Mutational analysis of a nanobody against a nucleotidyltransferase domain

A glutamate projects from the N-terminal helix of the target, a nucleotidyltransferase domain-containing protein from the Bacteroidota/Chlorobiota group, and places a negative charge among the site's nonpolar side chains. The starting nanobody covers this helix and pairs its CDR3 backbone with a neighboring target strand. All structures and binding effects here are computed and would need confirmation by experiment.

Target sequence: MDQAAVLEIVHRYAEAIREKFEFNRLFLFGSYAKGSFHEDSDIDIAVVFSDFDNALYMQWELMRLRRDLDIRIEPHPFRERDFEVSNPLVHEILQSGLEIKAEKVQH

Starting nanobody: QVQLVESGGGVVQPGRSLRLSCAASGSISSINLIGWYRQAPGKQRELVASILISNDTTNYADSVKGRFTISRDNSKNTMYLQMNSLKPEDTAVYYCYALTFRFSGNELIFGGKYWGQGTQVTVSS

Structure prediction before any mutation:
């Protein structure tokens, strides 16, 4: 998978998540963010929520949303309070990840 | 704002070729990814091919690899889809598509998604 495909997939995935859930931040990280990917690389996506009650349910829903997009998407949900640099994964996300945002829509 | 206008569709026999064109106008300097989707009757719109403007990196659906080629002419703000060895399953409305985004530090900020009006391609004997 090339870079153009990954950016398009990430855009579509972020849109799909926003339709069902409110989240604070979303990141592309791992090999695709660093440019060290190959055809079978996971598309690692971190999603930071204010909170959620059931981590297993959130993981399940995020995995279900990739179904019509790309099965290489690997979602990583976080609560805001757990999204801190003491977690090695969060450190990687903040150091080499790419935060994905959308322009605000005017009313 | 970005406007996209497709042309080049038509009716052709299996095994023949067509070339689709997509002319872009408006705020075209903001386009970062441009390409083609298609939608057959009763099916969802699917990606056919795309090109990343910054480095001309291309992406193709598996069903069209080796048969279709995406290219662009920067001097005319026009993108092309060369479709060779056409099959009946390629019958669809083909849409030009553009995605705008910008970088700001370590952020990727998506602006908008733009679609052309569509052009019909029919492959039948």
């Amino acid at each position: 998978m090339d870079q153009a495909a990954v950016l398009e997939i990430v855009h579509r995935y972020a849109e799909a998540i926003r339709e069902k859930f409110e989240f604070n931040r979303l990141f592309l990280f791992g090999s695709y963010a660093k440019g060290s990917f190959h055809e079978d690389s996971d598309i690692d996506i971190a999603v930071v929520f204010s909170d959620f009650d059931n981590a297993l349910y959130m993981q399940w829903e995020l995995m279900r949303l990739r179904r019509d997009l790309d099965i290489r998407i690997e979602p990583h949900p976080f609560r805001e309070r757990d999204f801190e640099v003491s977690n090695p994964l969060v450190h990687e996300i903040l150091q080499s990840g790419l935060e994905i945002k959308a322009e605000k829509v005017q009313h | 704002q970005v406007q996209l206008v497709e042309s080049g569709g038509g009716v052709v026999q299996p095994g023949r070729s067509l070339r689709l064109s997509c002319a872009a106008s408006g705020s075209i300097s903001s386009i970062n990814l441009i390409g083609w989707y298609r939608q057959a009757p009763g099916k969802q719109r699917e990606l056919v091919a795309s090109i990343l403007i910054s480095n001309d990196t291309t992406n193709y659906a598996d069903s069209v690899k080796g048969r279709f080629t995406i290219s662009r002419d920067n001097s005319k703000n026009t993108m092309y889809l060369q479709m060779n060895s056409l099959k009946p399953e390629d019958t669809a409305v083909y849409y030009c598509y553009a995605l705008t985004f910008r970088f700001s530090g370590n952020e990727l900020i998506f602006g908008g998604k733009y679609w052309g009006q569509g052009t019909q391609v029919t492959v039948s004997s």

Residues are numbered sequentially along each chain rather than by an antibody scheme. Every mutation is in the binder, and each variant is built on and compared with the best design so far. Mutations carry forward only where stated.

(1) The mutation p.Thr58Phe places an aromatic ring in CDR2, where threonine grazes target Asp2. The variant shows essentially unchanged predicted binding. Phenylalanine makes the same marginal contact, which suggests that this position lies too far toward the edge of the interface for extra bulk to matter.

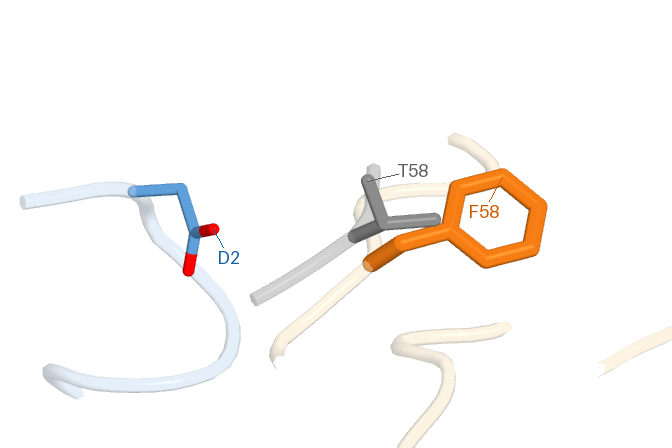
Close-up of p.Thr58Phe, with the old side chain in gray, the new one in orange and target Asp2 in blue. Throughout, dashed lines are the polar contacts of just the one model drawn; the text goes by what most predictions agree on, which may be fewer bonds.

(2) In CDR2, p.Ser50Asp adds a charge where serine lightly touches target Ala4 and Glu8. The swap is expected to leave the nanobody a far weaker binder. No reliable bound structure emerges, so the new contacts are unknown, but repulsion from target Glu8 and crowding of a small space are both plausible.

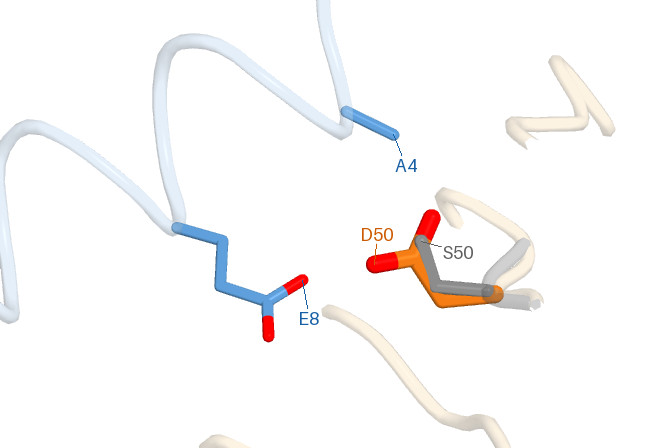
The p.Ser50Asp variant laid onto the earlier design's pose, with target Ala4 and Glu8.

(3) The mutations p.Asn106Ser and p.Leu108Ser shorten two CDR3 side chains. Both original residues form backbone hydrogen bonds with target Glu99, and the leucine also pairs with target Lys101 and rests against Leu98 and Ile100. Predicted binding after the pair is far weaker. The complex cannot be modelled with confidence. Loss of leucine's nonpolar surface is a likely cause, although this variant does not separate the two mutations.

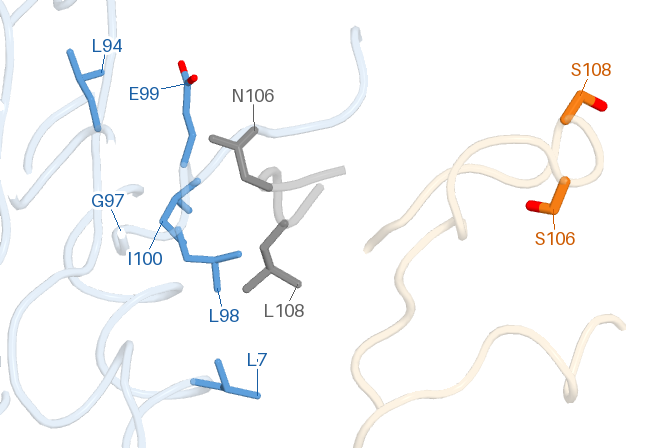
The p.Asn106Ser and p.Leu108Ser variant laid onto the earlier pose, with target residues including Leu7, Leu98, Glu99 and Ile100.

(4) In CDR3, p.Leu108Met replaces the leucine lying against target Leu98 and Ile100, while p.Gly111Ser replaces a glycine that skims target Glu103. On this prediction, the pair would make binding about the same. Methionine keeps leucine's contacts and reaches target Leu7, and serine settles against target Glu103. A flexible hydrophobic side chain appears able to stand in for leucine, though the added contacts bring no net gain.

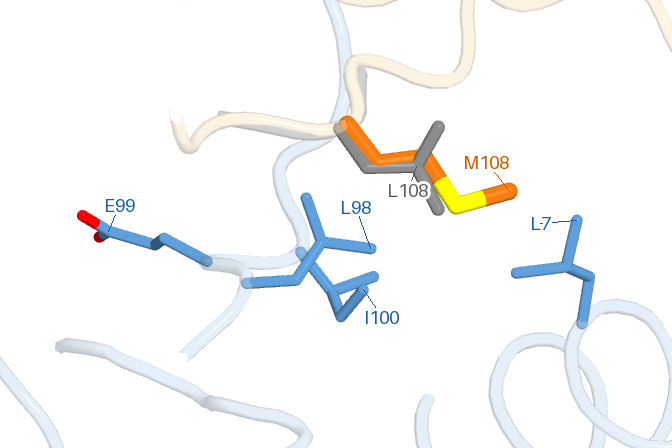
Close-up of p.Leu108Met with target Leu7, Leu98, Glu99 and Ile100.

(5) The mutation p.Gly112Pro alters a CDR3 glycine that has no persistent target contact. With it, the nanobody ends up a stronger predicted binder, and the mutation is carried forward. Proline only brushes target Glu103, while binder Leu52 gains contact with target Leu7. Because proline restricts backbone motion, the benefit may come from holding the loop in its bound shape.

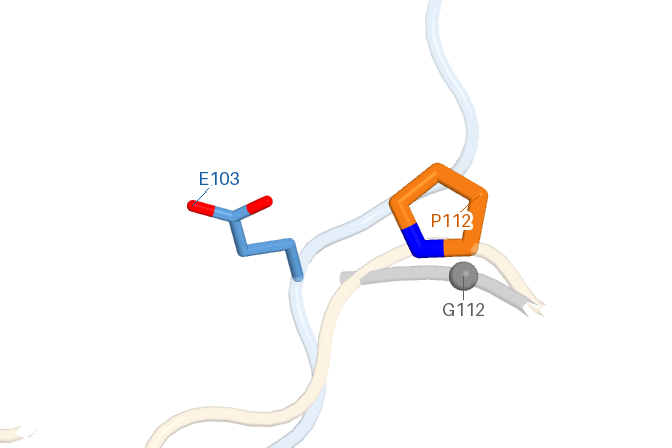
Close-up of p.Gly112Pro with target Glu103.

(6) Next, p.Leu108Ser is made alone, removing the side chain that covers target Leu98 and Ile100. The variant shows greatly reduced predicted binding. It has no dependable placement on the target, so this mutation is enough to disrupt the modelled complex. Serine can form the same backbone hydrogen bonds in principle, which points to lost hydrophobic packing.

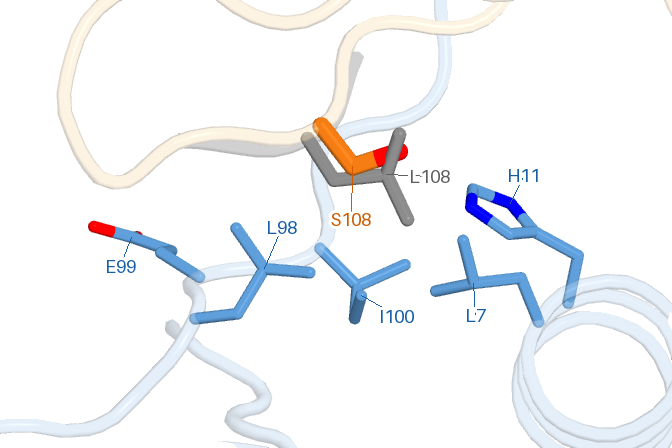
Close-up of p.Leu108Ser with target Leu7, His11, Leu98, Glu99 and Ile100.

(7) The mutation p.Pro112Tyr exchanges the new proline, at the fringe of target Glu103, for a large aromatic residue. This is predicted to leave a much weaker binder. Tyrosine makes only glancing contact with target Val105 and Gln106. Binder Leu52 loses target Leu7, although binder Ser50 gains a hydrogen bond to target Glu8. The loop probably loses proline's restraint and receives little packing in return.

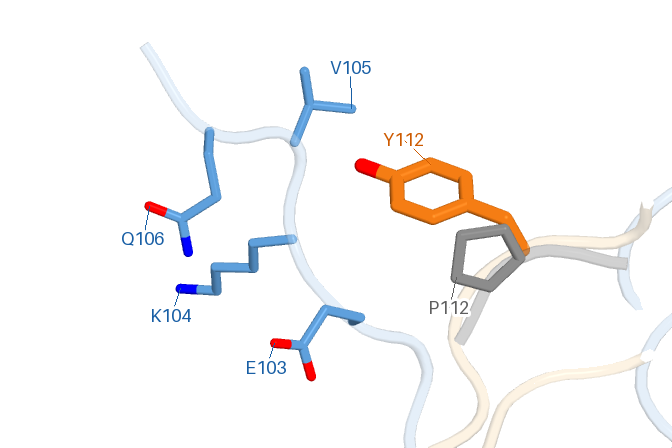
Close-up of p.Pro112Tyr with target Glu103, Lys104, Val105 and Gln106.

(8) With p.Leu108Gln, a polar amide replaces the leucine that meets target Leu98 and Ile100. Computed binding after this mutation is far weaker. No trustworthy bound arrangement is found. Glutamine is close in length to the tolerated methionine, so the position seems to require nonpolar character as well as reach.

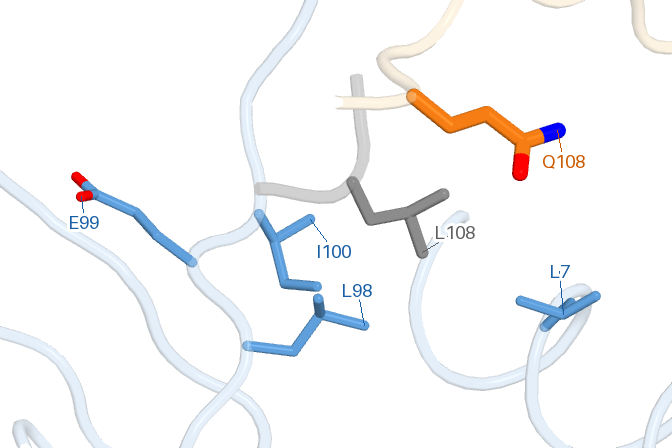
The p.Leu108Gln variant laid onto the earlier pose, with target Leu7, Leu98, Glu99 and Ile100.

(9) In CDR1, p.Leu33Asp substitutes an acid for the leucine resting on target Ala4. On this prediction, it would make binding much weaker. The aspartate sits near the like charge of target Glu8, and hydrogen bonds from binder Tyr97 to that glutamate and from binder Asn55 to target Gln3 disappear. Repulsion and lost nonpolar contact probably combine to loosen the hold on the helix.

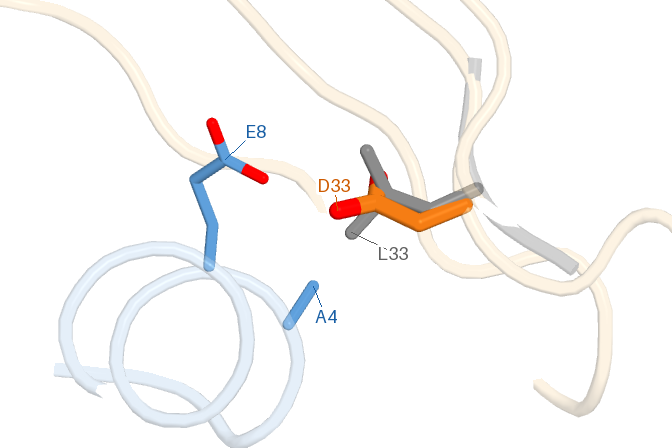
Close-up of p.Leu33Asp with target Ala4 and Glu8.

(10) The CDR3 mutations p.Tyr97Phe and p.Phe110Tyr remove one hydroxyl and add another. Binder Tyr97 hydrogen-bonds to target Glu8, while binder Phe110 lies against target His11 and Ile100 and pairs with the backbone of Lys101 and Glu103. With both mutations, the nanobody ends up a far weaker predicted binder. Its position on the target becomes uncertain. The cause could be the missing hydrogen bond, a hydroxyl forced into a tightly packed site, or both.

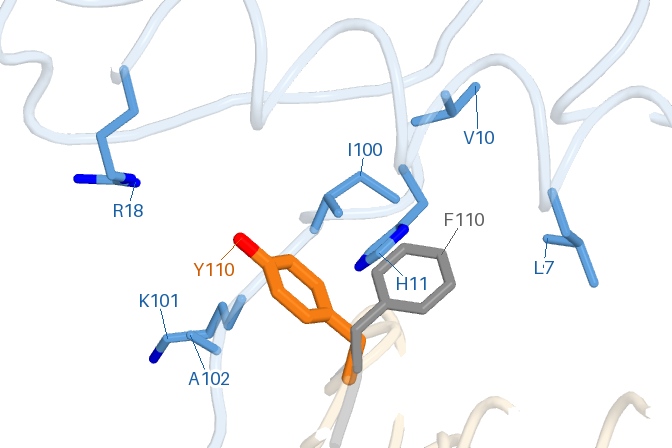
Close-up of p.Phe110Tyr with target residues including Leu7, Val10, His11 and Ile100.

(11) The mutation p.Asn59Gln lengthens a CDR2 side chain that fits against target Ala4 and Ala5. The variant shows reduced predicted binding. Glutamine only skims target Ala5 and Glu8, binder Leu33 loses target Ala4, and binder Leu52 shifts from target Gln3 and Leu7 to Ala4. The small alanines allow a close approach, which a longer side chain may disturb.

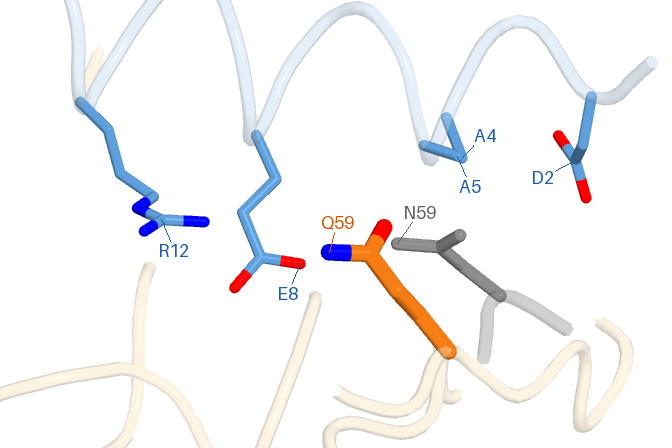
Close-up of p.Asn59Gln with target Asp2, Ala4, Ala5, Glu8 and Arg12.

(12) At the same position, p.Asn59Tyr puts a ring where asparagine meets target Ala4 and Ala5. The swap is expected to leave a far weaker binder. Tyrosine retains just a slight contact with target Ala5, binder Leu52 shifts as before, and binder Asn55 loses its hydrogen bond to target Gln3. The greater penalty for the larger residue is consistent with limited room.

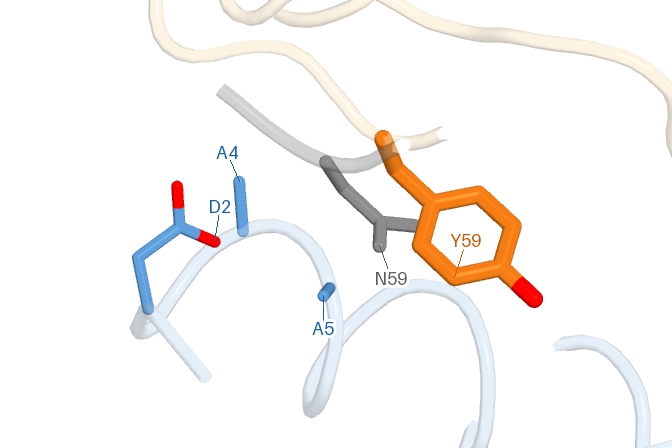
Close-up of p.Asn59Tyr with target Asp2, Ala4 and Ala5.

(13) The mutation p.Leu108Glu introduces a charge where leucine covers target Leu98 and Ile100. Predicted binding afterward is far weaker. No convincing complex is obtained. Nearby target Glu99 may repel the new acid, but neutral serine and glutamine also fare badly, so a need for hydrophobic contact is the simpler explanation.

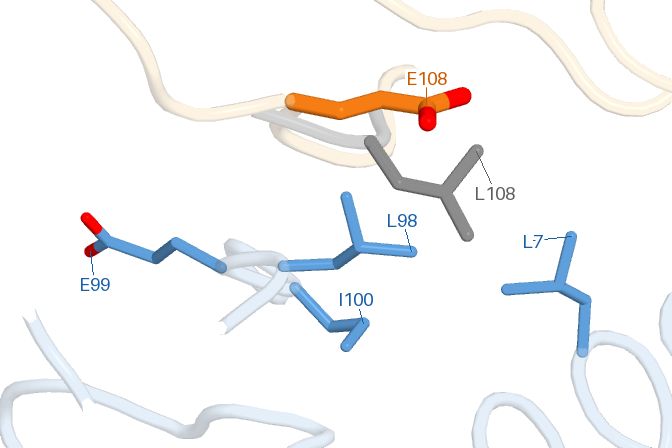
Close-up of p.Leu108Glu with target Leu7, Leu98, Glu99 and Ile100.

(14) In CDR2, p.Ser50Thr adds a methyl group to the serine that just reaches target Ala4. On this prediction, it would make binding weaker. Threonine has no consistent target contact, binder Leu52 moves toward target Ala4, and the hydrogen bond between binder Asn55 and target Gln3 is lost. Together with the aspartate result, this suggests that the position suits a very small, neutral residue.

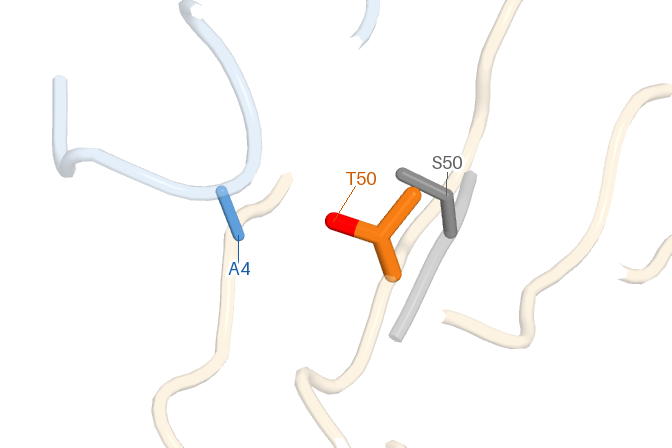
Close-up of p.Ser50Thr with target Ala4.

(15) The mutation p.Thr57Asn places an amide in CDR2, where threonine leans on target Asp2. The nanobody ends up a stronger predicted binder, and this variant becomes the best design so far. Asparagine contacts target Asp2 and Gln3 and hydrogen-bonds to the backbone of Gln3 and Ala4. The first turn of a helix has unpaired backbone NH groups, so the asparagine probably helps to cap it.

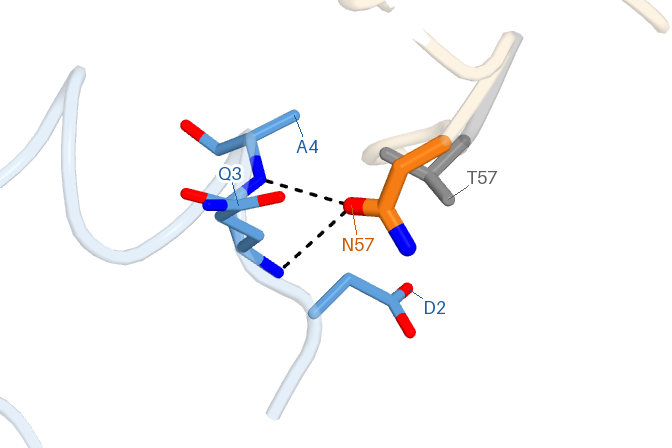
Close-up of p.Thr57Asn with target Asp2, Gln3 and Ala4.

(16) Nearby in CDR2, p.Asn55Val replaces an asparagine that hydrogen-bonds to target Gln3. The variant shows reduced computed binding. Valine scarcely reaches that glutamine, and its side chain cannot form the bond, which likely explains the decline. Binder Leu33 also loses contact with target Glu8, and a hydrogen bond gained between binder Tyr37 and that glutamate evidently does not compensate.

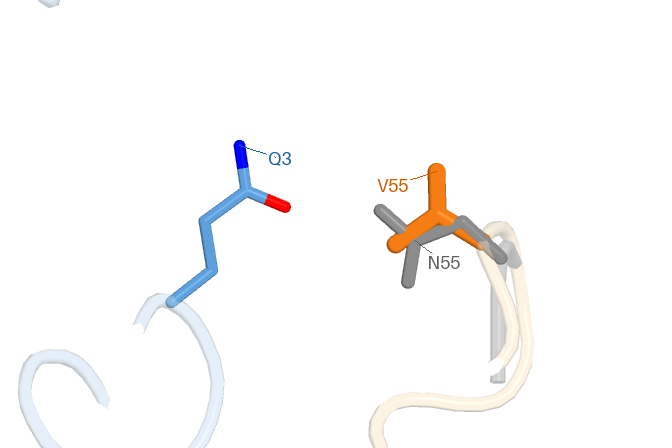
Close-up of p.Asn55Val with target Gln3.

(17) The mutation p.Asn32Gly removes a CDR1 side chain with no stable target contact, and p.Phe101Leu shrinks a CDR3 residue lying against target Leu7. Together they are predicted to leave a stronger binder, and both are kept. The new leucine only grazes target Leu7, but binder Leu33 and Leu108 now close around it, the latter giving up target Ile100. Binder Ser50 gains a hydrogen bond to target Glu8. Repacking around the helix may explain the gain, which cannot be assigned to either mutation alone.

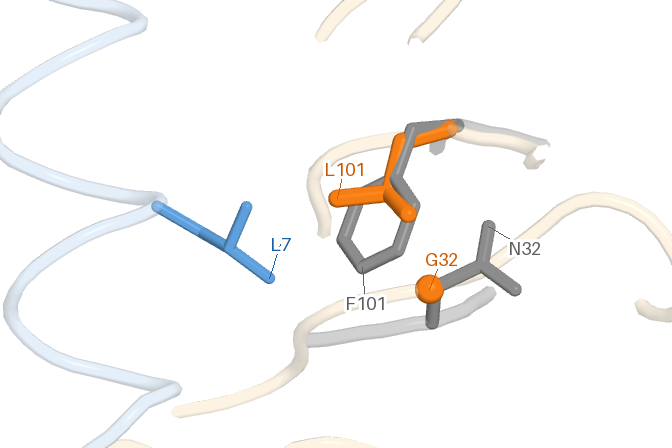
Close-up of p.Asn32Gly and p.Phe101Leu with target Leu7.

(18) In CDR3, p.Asn106His changes a residue whose backbone pairs with target Glu99. Predicted binding after this mutation is about the same, and it is not kept. Histidine preserves the hydrogen bond, as expected for a contact made by the main chain.

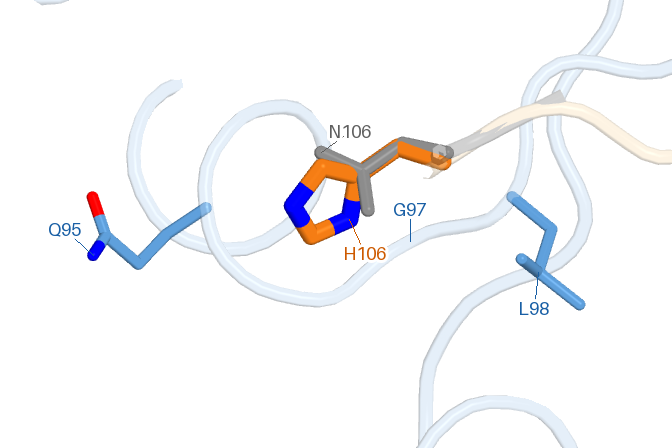
Close-up of p.Asn106His with target Gln95, Gly97 and Leu98.

The best design overall is variant 17, which carries p.Asn32Gly, p.Thr57Asn, p.Phe101Leu and p.Gly112Pro. Its interface is modelled with confidence, and its predicted binding is far stronger than that of the starting nanobody.

Final nanobody: QVQLVESGGGVVQPGRSLRLSCAASGSISSIGLIGWYRQAPGKQRELVASILISNDNTNYADSVKGRFTISRDNSKNTMYLQMNSLKPEDTAVYYCYALTLRFSGNELIFGPKYWGQGTQVTVSS

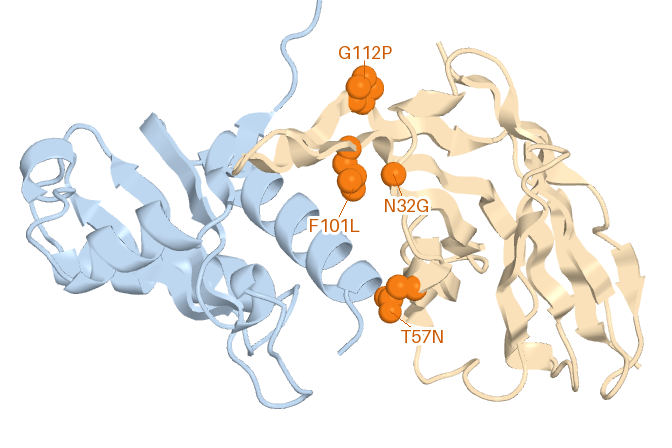
The final complex, with the target in pale blue, the binder in pale orange and side chains that differ from the start as orange spheres.

The predictions favor a binder that engages both the strand and the helix. Along the strand, binder residues 106, 108 and 110 pair with the backbone of target Glu99, Lys101 and Glu103, and binder Glu107 forms a salt bridge with target Lys101. Binder position 108 needs a hydrophobic side chain such as leucine or methionine, whereas 106 accepts asparagine or histidine. Proline is preferred at 112, probably for loop shape.

On the helix, binder Leu33, Leu52, Phe103 and Leu108 surround target Leu7, and binder Phe110 covers target Val10 and His11. Compact, neutral polar residues suit the binder's CDR2: Ser50 for target Glu8, Asn55 for target Gln3, Asn57 for the exposed helix backbone and Asn59 for the two alanines. The predictions argue against acids near target Glu8 and, in the binder, against polar residues at 108, added bulk at 50 or 59, valine at 55, tyrosine at 112, and exchanging the aromatic residues at 97 and 110 together.